Scientist: The target is a ChsH2 C-terminal OB-fold domain-containing protein from Alphaproteobacteria: MHPEQDYLAFLTEGRFMLQRAQGSGTYVFHPRVAAPGTGESDLEWVEASGDGVVYSTTVVRNKPPAEDYNVALIDLAEGVRMMGRVVGMDPAAVAIGMKVKAQVGEIDGKPAVLFTRVGA

The starting antibody Fv is: VH: QVQLVQSGAEVKKPGASVKVSCKASGYTFAKNFINWVRQAPGQGLEWMGWIFPALEYANYAQKVQGRVTMTADTSTSTAYMDLRSLRSDDTAVYYCARILGFIRSEDDYDLDVWGQGTTVTVSS VL: DIVMTQTPLSLSVTPGQPASISCKSSQSLSFFLFPTQYYWYLQKPGQPPQLLIYEVSNRFSGVPDRFSGSGSGTDFTLKISRVEAEDVGIYYCMQLSYSSGTFGQGTKVEIK

This is the structural model for those sequences.
Amino acid sequence: MHPEQDYLAFLTEGRFMLQRAQGSGTYVFHPRVAAPGTGESDLEWVEASGDGVVYSTTVVRNKPPAEDYNVALIDLAEGVRMMGRVVGMDPAAVAIGMKVKAQVGEIDGKPAVLFTRVGA
Amino acid sequence: QVQLVQSGAEVKKPGASVKVSCKASGYTFAKNFINWVRQAPGQGLEWMGWIFPALEYANYAQKVQGRVTMTADTSTSTAYMDLRSLRSDDTAVYYCARILGFIRSEDDYDLDVWGQGTTVTVSS
Amino acid sequence: DIVMTQTPLSLSVTPGQPASISCKSSQSLSFFLFPTQYYWYLQKPGQPPQLLIYEVSNRFSGVPDRFSGSGSGTDFTLKISRVEAEDVGIYYCMQLSYSSGTFGQGTKVEIK
């Protein structure tokens, strides 16, 4: 099993997938061979809803011509927390409690999960 | 100027825990990843994981997953690596490092900084 | 996990002669948040590693221009155009990504 390779292959197909422990039904992120805490190794891939809420956020400032960008922790509806970028808005305006939706997009021409504000 | 200063050497018995500290100065601690890397005697470098202090979000190497916790205190600019259930093959020098190019900010451009290392010896 | 394989594991070089170290990753690397980064480090005895090359081919500040890095896909190379006595040590390639980090096994370079 190569969980990092599998995750990235799914992204290349335009799919945002999460692992879930088959015994407990607990979701897992970042990709791994066993669930943290329980040690369950019977993990399956499940399509993520893409629904999330910003738990915390910061701005990474860059030297021009590179642009500033947002880095946030997102609480996914599945009960896991992941680091991500909120895009499509001023990176400094991203706020704790903001509802976001995941989509597969690109960073530097490579597939990545990006988040956009919902209902603004 | 810019430096990472680690806590002192530790001697532990199998089954114990060790917590290594890494105090940063001279750069923006909160918005830069801290990596933990170890090196057993006569062996190569082994990456253990990283933490992003502003979000206190960590990712661990699979070999140590479940035994390691990485934390950071942005108010003291200090990162910590706690390794539990120690075994003799955990004997190593442990480094913290701010590695260039992973995330860059205007305040910390072109910085690659390693701590001096912390020797942890696990023996019965 | 991604494996970084260095060749050779040991080099004995006459001073002033070139040296070349190869590093191969077990897969072509992508990322989902930050680009995977590739590095070359030199570790001298009793010291922490010191950075030579970042982002495949960029020399770190203060690194002599006799060091050069290149590569794409899974294949990366460090070249030293003229090895000097101060270049002795163990060279490591490294990949670092959002999901993992991996060092190569190291290449010991020594002077004949």

Where do they meet?

Colleague: Numbering runs sequentially along each chain; antibody residues carry VH or VL, and the rest are the target's. VH F52, VH Y57, VL L33, VL F34 and VL Y98 gather around M83. VH L55 lies across the strands bearing S56 and L73, VH E106 pairs its backbone with R61, and VL F32 meets Y7 and F29. Structures and binding changes alike are computed predictions, not measurements.

Scientist: In the first trial, should VH Y57F with VH S105N be avoided?

Colleague: No, the pair boosts predicted binding and is carried forward. VH F57 keeps the tyrosine's contacts with L73 and M83, and shedding the hydroxyl may suit those nonpolar neighbours. VH N105 grazes V60, R61 and N62, where serine grazed only R61. Neither mutation can be credited alone.

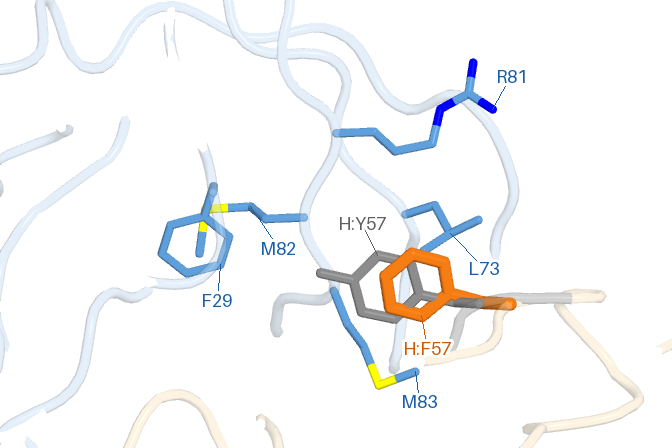
VH Y57F, with the old side chain gray, the new one orange, and target residues including L73 and M83 blue. The close-ups each come from a single predicted structure, whose polar contacts are dashed; some don't hold up in repeat predictions, and the text doesn't count them.

Scientist: Does adding VH R104K and VL S97G retain, exceed or fall short of the binding of the best design so far?

Colleague: It exceeds it in the prediction, so both stay. VH R104 only brushed V60, N62 and Y69, whereas the lysine makes a backbone hydrogen bond to Y69. VL 97 has no steady contact either way. The new bond may help, though the glycine could also matter by letting its loop adjust.

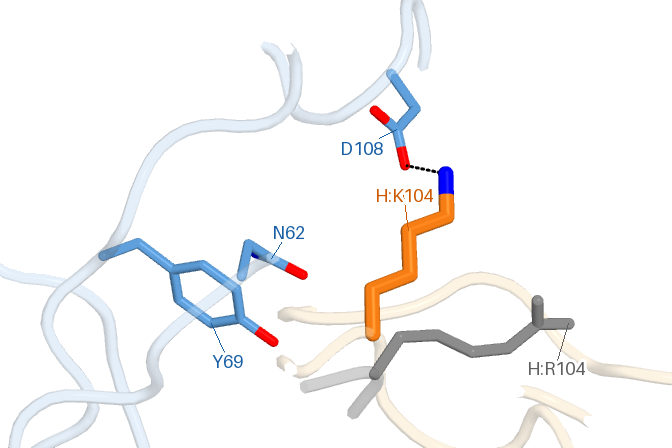
VH R104K beside target N62, Y69 and D108.

Scientist: Does the variant with VH F52L and VH E106M retain less affinity than that design?

Colleague: Yes, it is predicted to retain far less. VH F52 rested against T58 and M83, but leucine hardly reaches M83, and VH K31 loses its hydrogen bond to T58. VH M106 preserves the backbone pairing with R61 and adds contact with K63. The missing ring seems the likelier cause, but it isn't isolated.

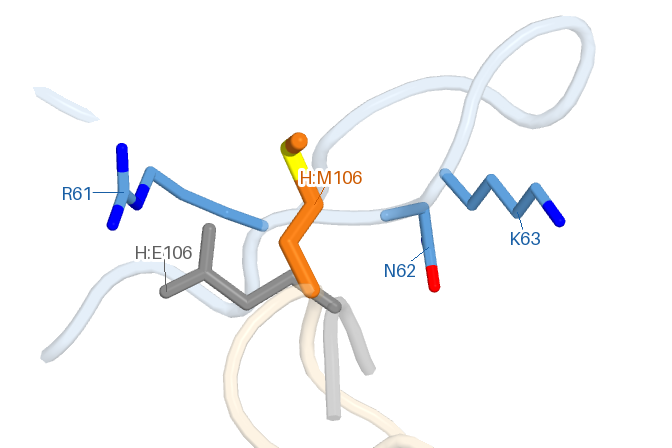
VH E106M beside target R61, N62 and K63.

Scientist: Is VH F52A with VL L33P a gain, a loss or neutral for binding?

Colleague: A large predicted loss. The variant cannot be placed reliably, so its contacts are unknown. Alanine removes the ring that covered T58 and M83, while proline constrains the backbone where leucine met M83 and G84. Either could be costly.

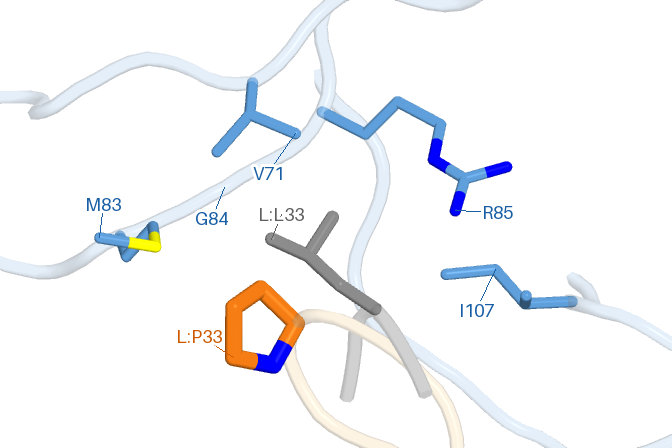
VL L33P with target M83, G84 and R85.

Scientist: Does VH N105Y with VH E106L sacrifice binding strength?

Colleague: Yes, predicted strength falls sharply, and no dependable pose emerges. VH N105 sat lightly beside V60, R61 and N62, and VH E106 lay against the latter two. Leucine can still make backbone hydrogen bonds, so perhaps two bulky, less polar side chains disturb the loop along this polar edge.

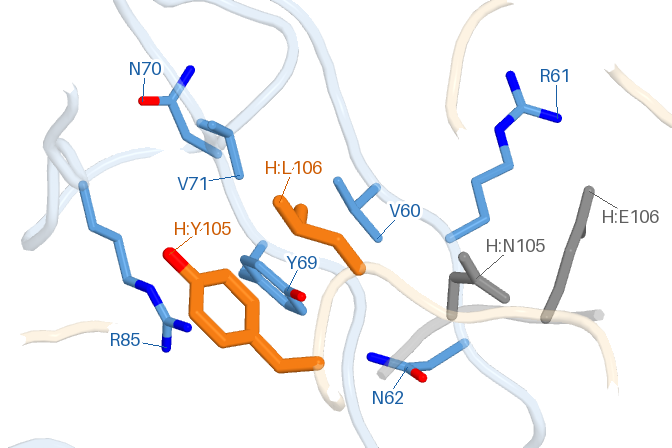
VH N105Y and VH E106L laid onto the earlier design's pose, near target V60, R61 and N62.

Scientist: Should VH L55T be avoided?

Colleague: Yes, modelled binding drops steeply. The leucine spanned S56, T57, T58, V71, A72 and L73. The variant's placement is uncertain, but threonine is shorter, more polar and branched nearer the backbone, so it probably covers those strands poorly.

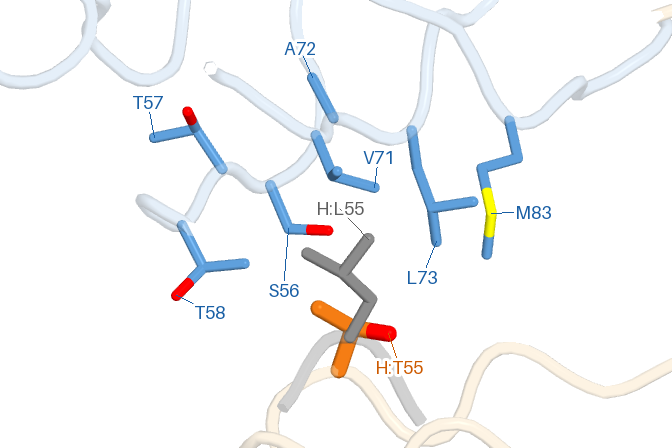
VH L55T laid onto the earlier design's pose, with target S56, T58, V71 and L73.

Scientist: Does VH L55S match, exceed or fall short of the best design so far?

Colleague: Its predicted binding falls far short, again without a trustworthy pose. Serine is unbranched, so branching alone cannot explain both results. The shared problem is more likely a small hydroxyl-bearing side chain replacing leucine's nonpolar bulk against V71 and L73.

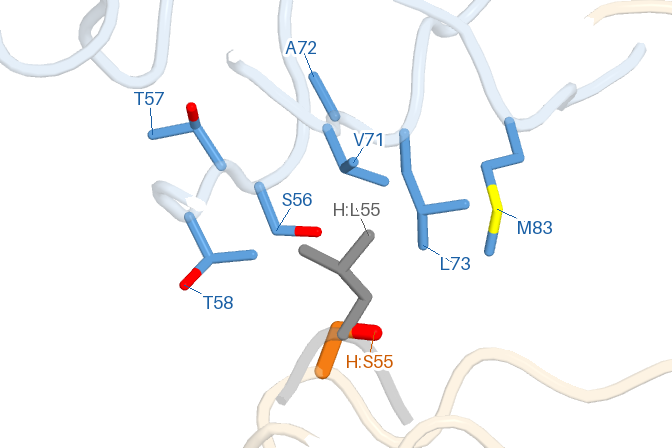
VH L55S laid onto the earlier design's pose, with target T57, V71, A72 and L73.

Scientist: Does VH F52L with VH F57P leave less affinity?

Colleague: Yes, far less is expected. Both rings touched M83, with VH F52 also on T58 and VH F57 on L73. The new contacts cannot be read with confidence, but losing both rings plausibly uncovers this patch, and proline may distort the backbone too.

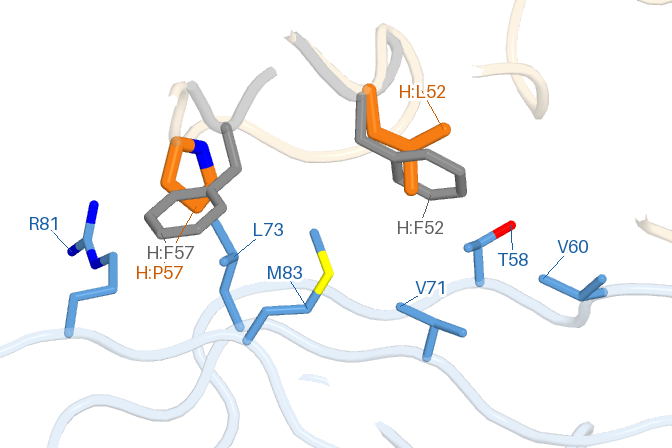
VH F52L and VH F57P laid onto the earlier design's pose, near target T58, L73 and M83.

Scientist: How would you label VL F32A with VL L33G: gain, loss or neutral?

Colleague: A loss in predicted binding. VL F32 leaned on Y7 and F29, and VL L33 on M83 and G84. Now alanine merely skims I107 and A112, and glycine R85 and I107. VL F31 picks up F29 and P31, apparently without making up the difference.

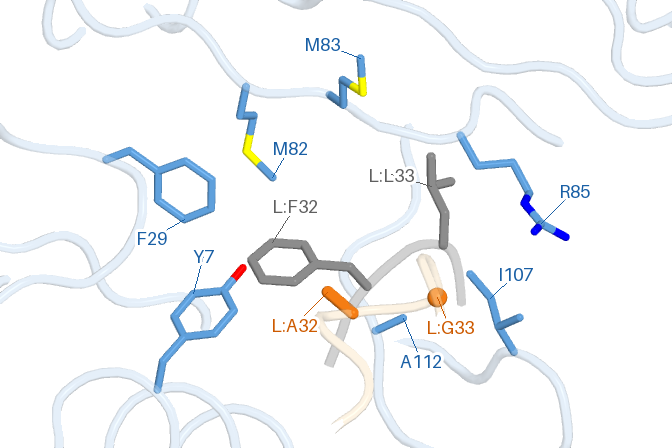
VL F32A and VL L33G with target Y7, F29, M83 and I107.

Scientist: Does VL N58K give up binding strength?

Colleague: No, predicted strength improves, and the mutation joins the best design so far. Neither asparagine nor lysine touches the target steadily. Elsewhere, VH Y109 gains contact with K63 and VH K31 stops packing against V59, but the contacts don't clearly explain the gain.

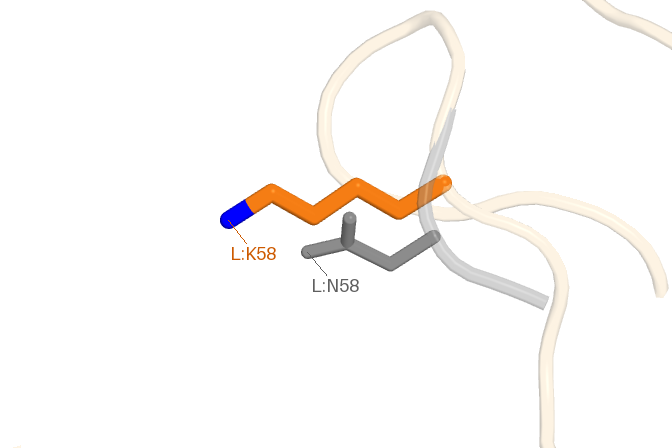
VL N58K, with no target residue close enough to be drawn.

Scientist: Should VH E56G with VL L33G be avoided?

Colleague: Yes, computed binding drops a long way. VH 56 makes no steady contact before or after. VL L33 lay against M83, G84 and R85, whereas glycine only brushes I107, P111 and A112. That lost packing is a plausible cause, though this trial cannot separate the two mutations.

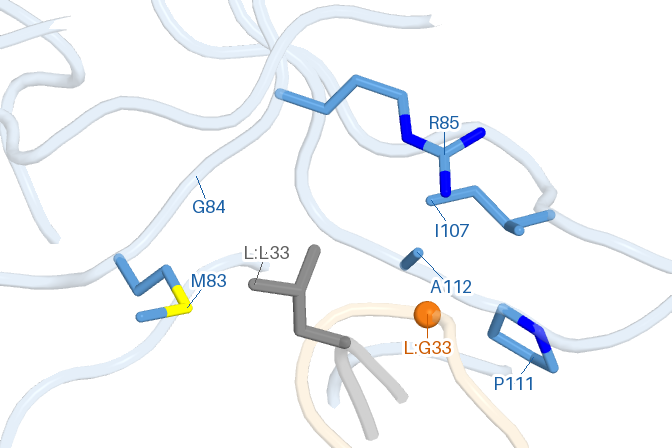
VL L33G with target M83, G84, R85, I107, P111 and A112.

Scientist: Does VL L33G alone retain, exceed or fall short of the binding of the best design so far?

Colleague: It falls far short in the prediction, so this mutation is enough by itself. Packing against M83, G84 and R85 gives way to glancing contact with R85, I107 and A112. VH K31 also stops packing against T58. Leucine probably both fills space and steadies its loop.

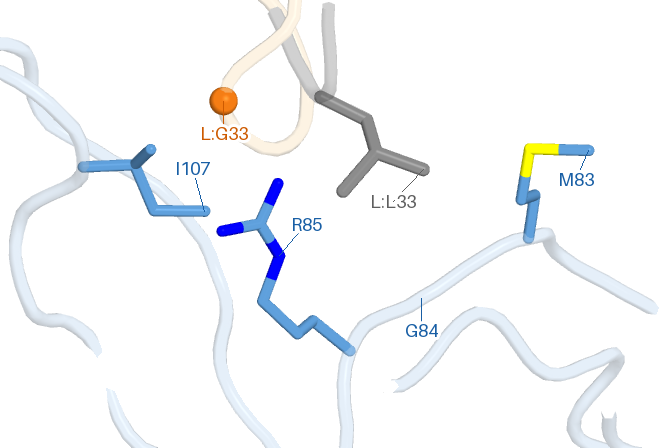
VL L33G with target M83, G84, R85 and I107.

Scientist: Does the variant with VL F32L and VL S99L hold less affinity?

Colleague: Yes, much less is predicted. VL L32 keeps Y7 but loses the ring's contacts with F29 and P31. VL L99 reaches E4 and P31 as well as H30, which serine already touched, while VL Y98 loses F29. The larger residue may crowd that corner, but either mutation could be responsible.

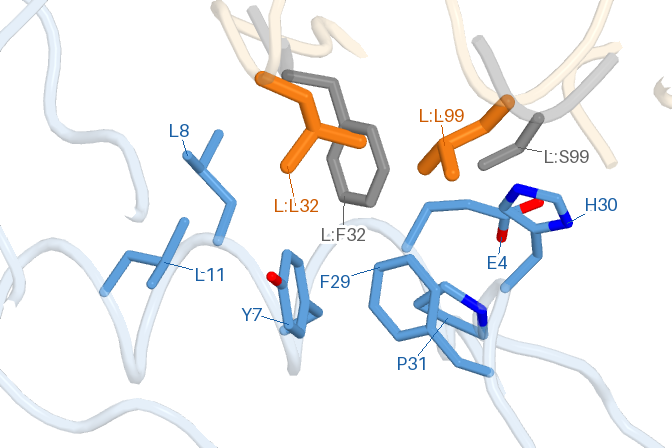
VL F32L and VL S99L with target E4, Y7, F29, H30 and P31.

Scientist: Gain, loss or neutral for VL F32L with VL L33G?

Colleague: A large loss in modelled binding. VL 32 leaves Y7, F29 and P31 for M83 and G84, its neighbour's former place, while the glycine scarcely meets R85 and I107. VH K104 also loses its bond to Y69. The shifted leucine seems unable to substitute for VL L33.

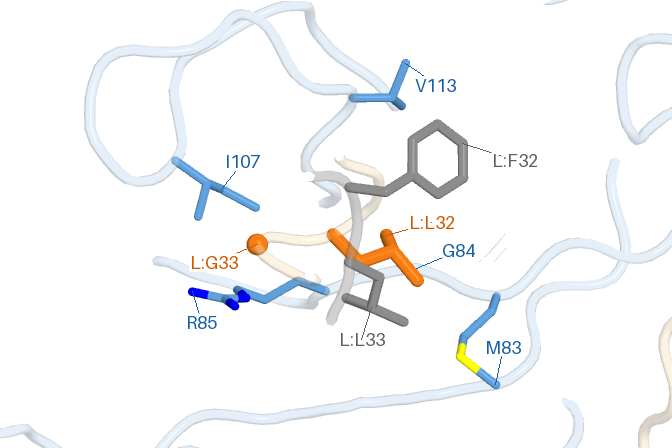
VL F32L and VL L33G, with the old binder laid onto the new pose, near target M83, G84 and R85.

Scientist: Does VH L111V with VL F32L sacrifice binding strength?

Colleague: No, predicted strength is about the same, though the pair isn't carried forward. VH 111 has no steady contact either way. VL L32 keeps Y7 and P31 and gives up F29. Leucine thus appears tolerable here, suggesting that its partners mattered more in the two preceding trials, although VL F32L is never tried alone.

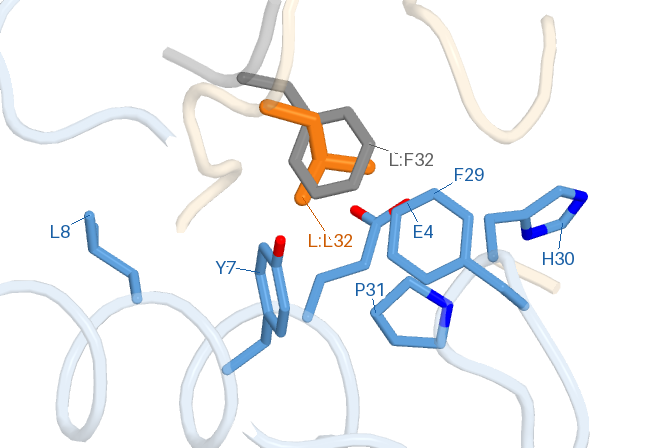
VL F32L with target Y7, F29 and P31.

Scientist: Which design is best overall?

Colleague: The one carrying VH Y57F, VH R104K, VH S105N, VL N58K and VL S97G. It is predicted to bind far better than the start, with a confidently modelled interface that includes a salt bridge from VH K104 to D108. Its sequence is: VH: QVQLVQSGAEVKKPGASVKVSCKASGYTFAKNFINWVRQAPGQGLEWMGWIFPALEFANYAQKVQGRVTMTADTSTSTAYMDLRSLRSDDTAVYYCARILGFIKNEDDYDLDVWGQGTTVTVSS VL: DIVMTQTPLSLSVTPGQPASISCKSSQSLSFFLFPTQYYWYLQKPGQPPQLLIYEVSKRFSGVPDRFSGSGSGTDFTLKISRVEAEDVGIYYCMQLGYSSGTFGQGTKVEIK

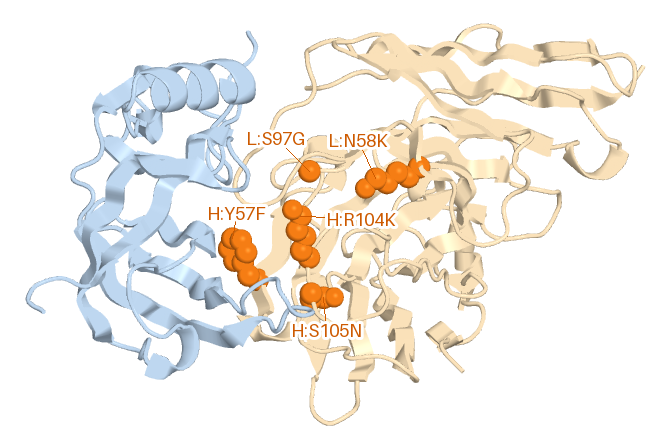
The whole final complex, with the target pale blue, the binder pale orange and side chains that differ from the start as orange spheres.

Scientist: So what does this target want from a binder?

Colleague: The predictions favor nonpolar cover over M83 and the neighbouring strands. The clearest evidence supports leucine at VH 55, against V71 and L73, and at VL 33, against M83 and G84. Paired mutations suggest keeping aromatic rings at VH 52 and VH 57, phenylalanine or leucine at VL 32, and a small residue at VL 99.

Around that core, the favored design makes hydrogen bonds from VH K31 to T58, VL Y98 to the M83 backbone, VH K104 to Y69 and VH E106 to R61. The predictions argue against small polar residues at VH 55 and glycine at VL 33 and, less certainly, against proline at VH 57 or VL 33 and bulky, less polar replacements at VH 105 and VH 106 together.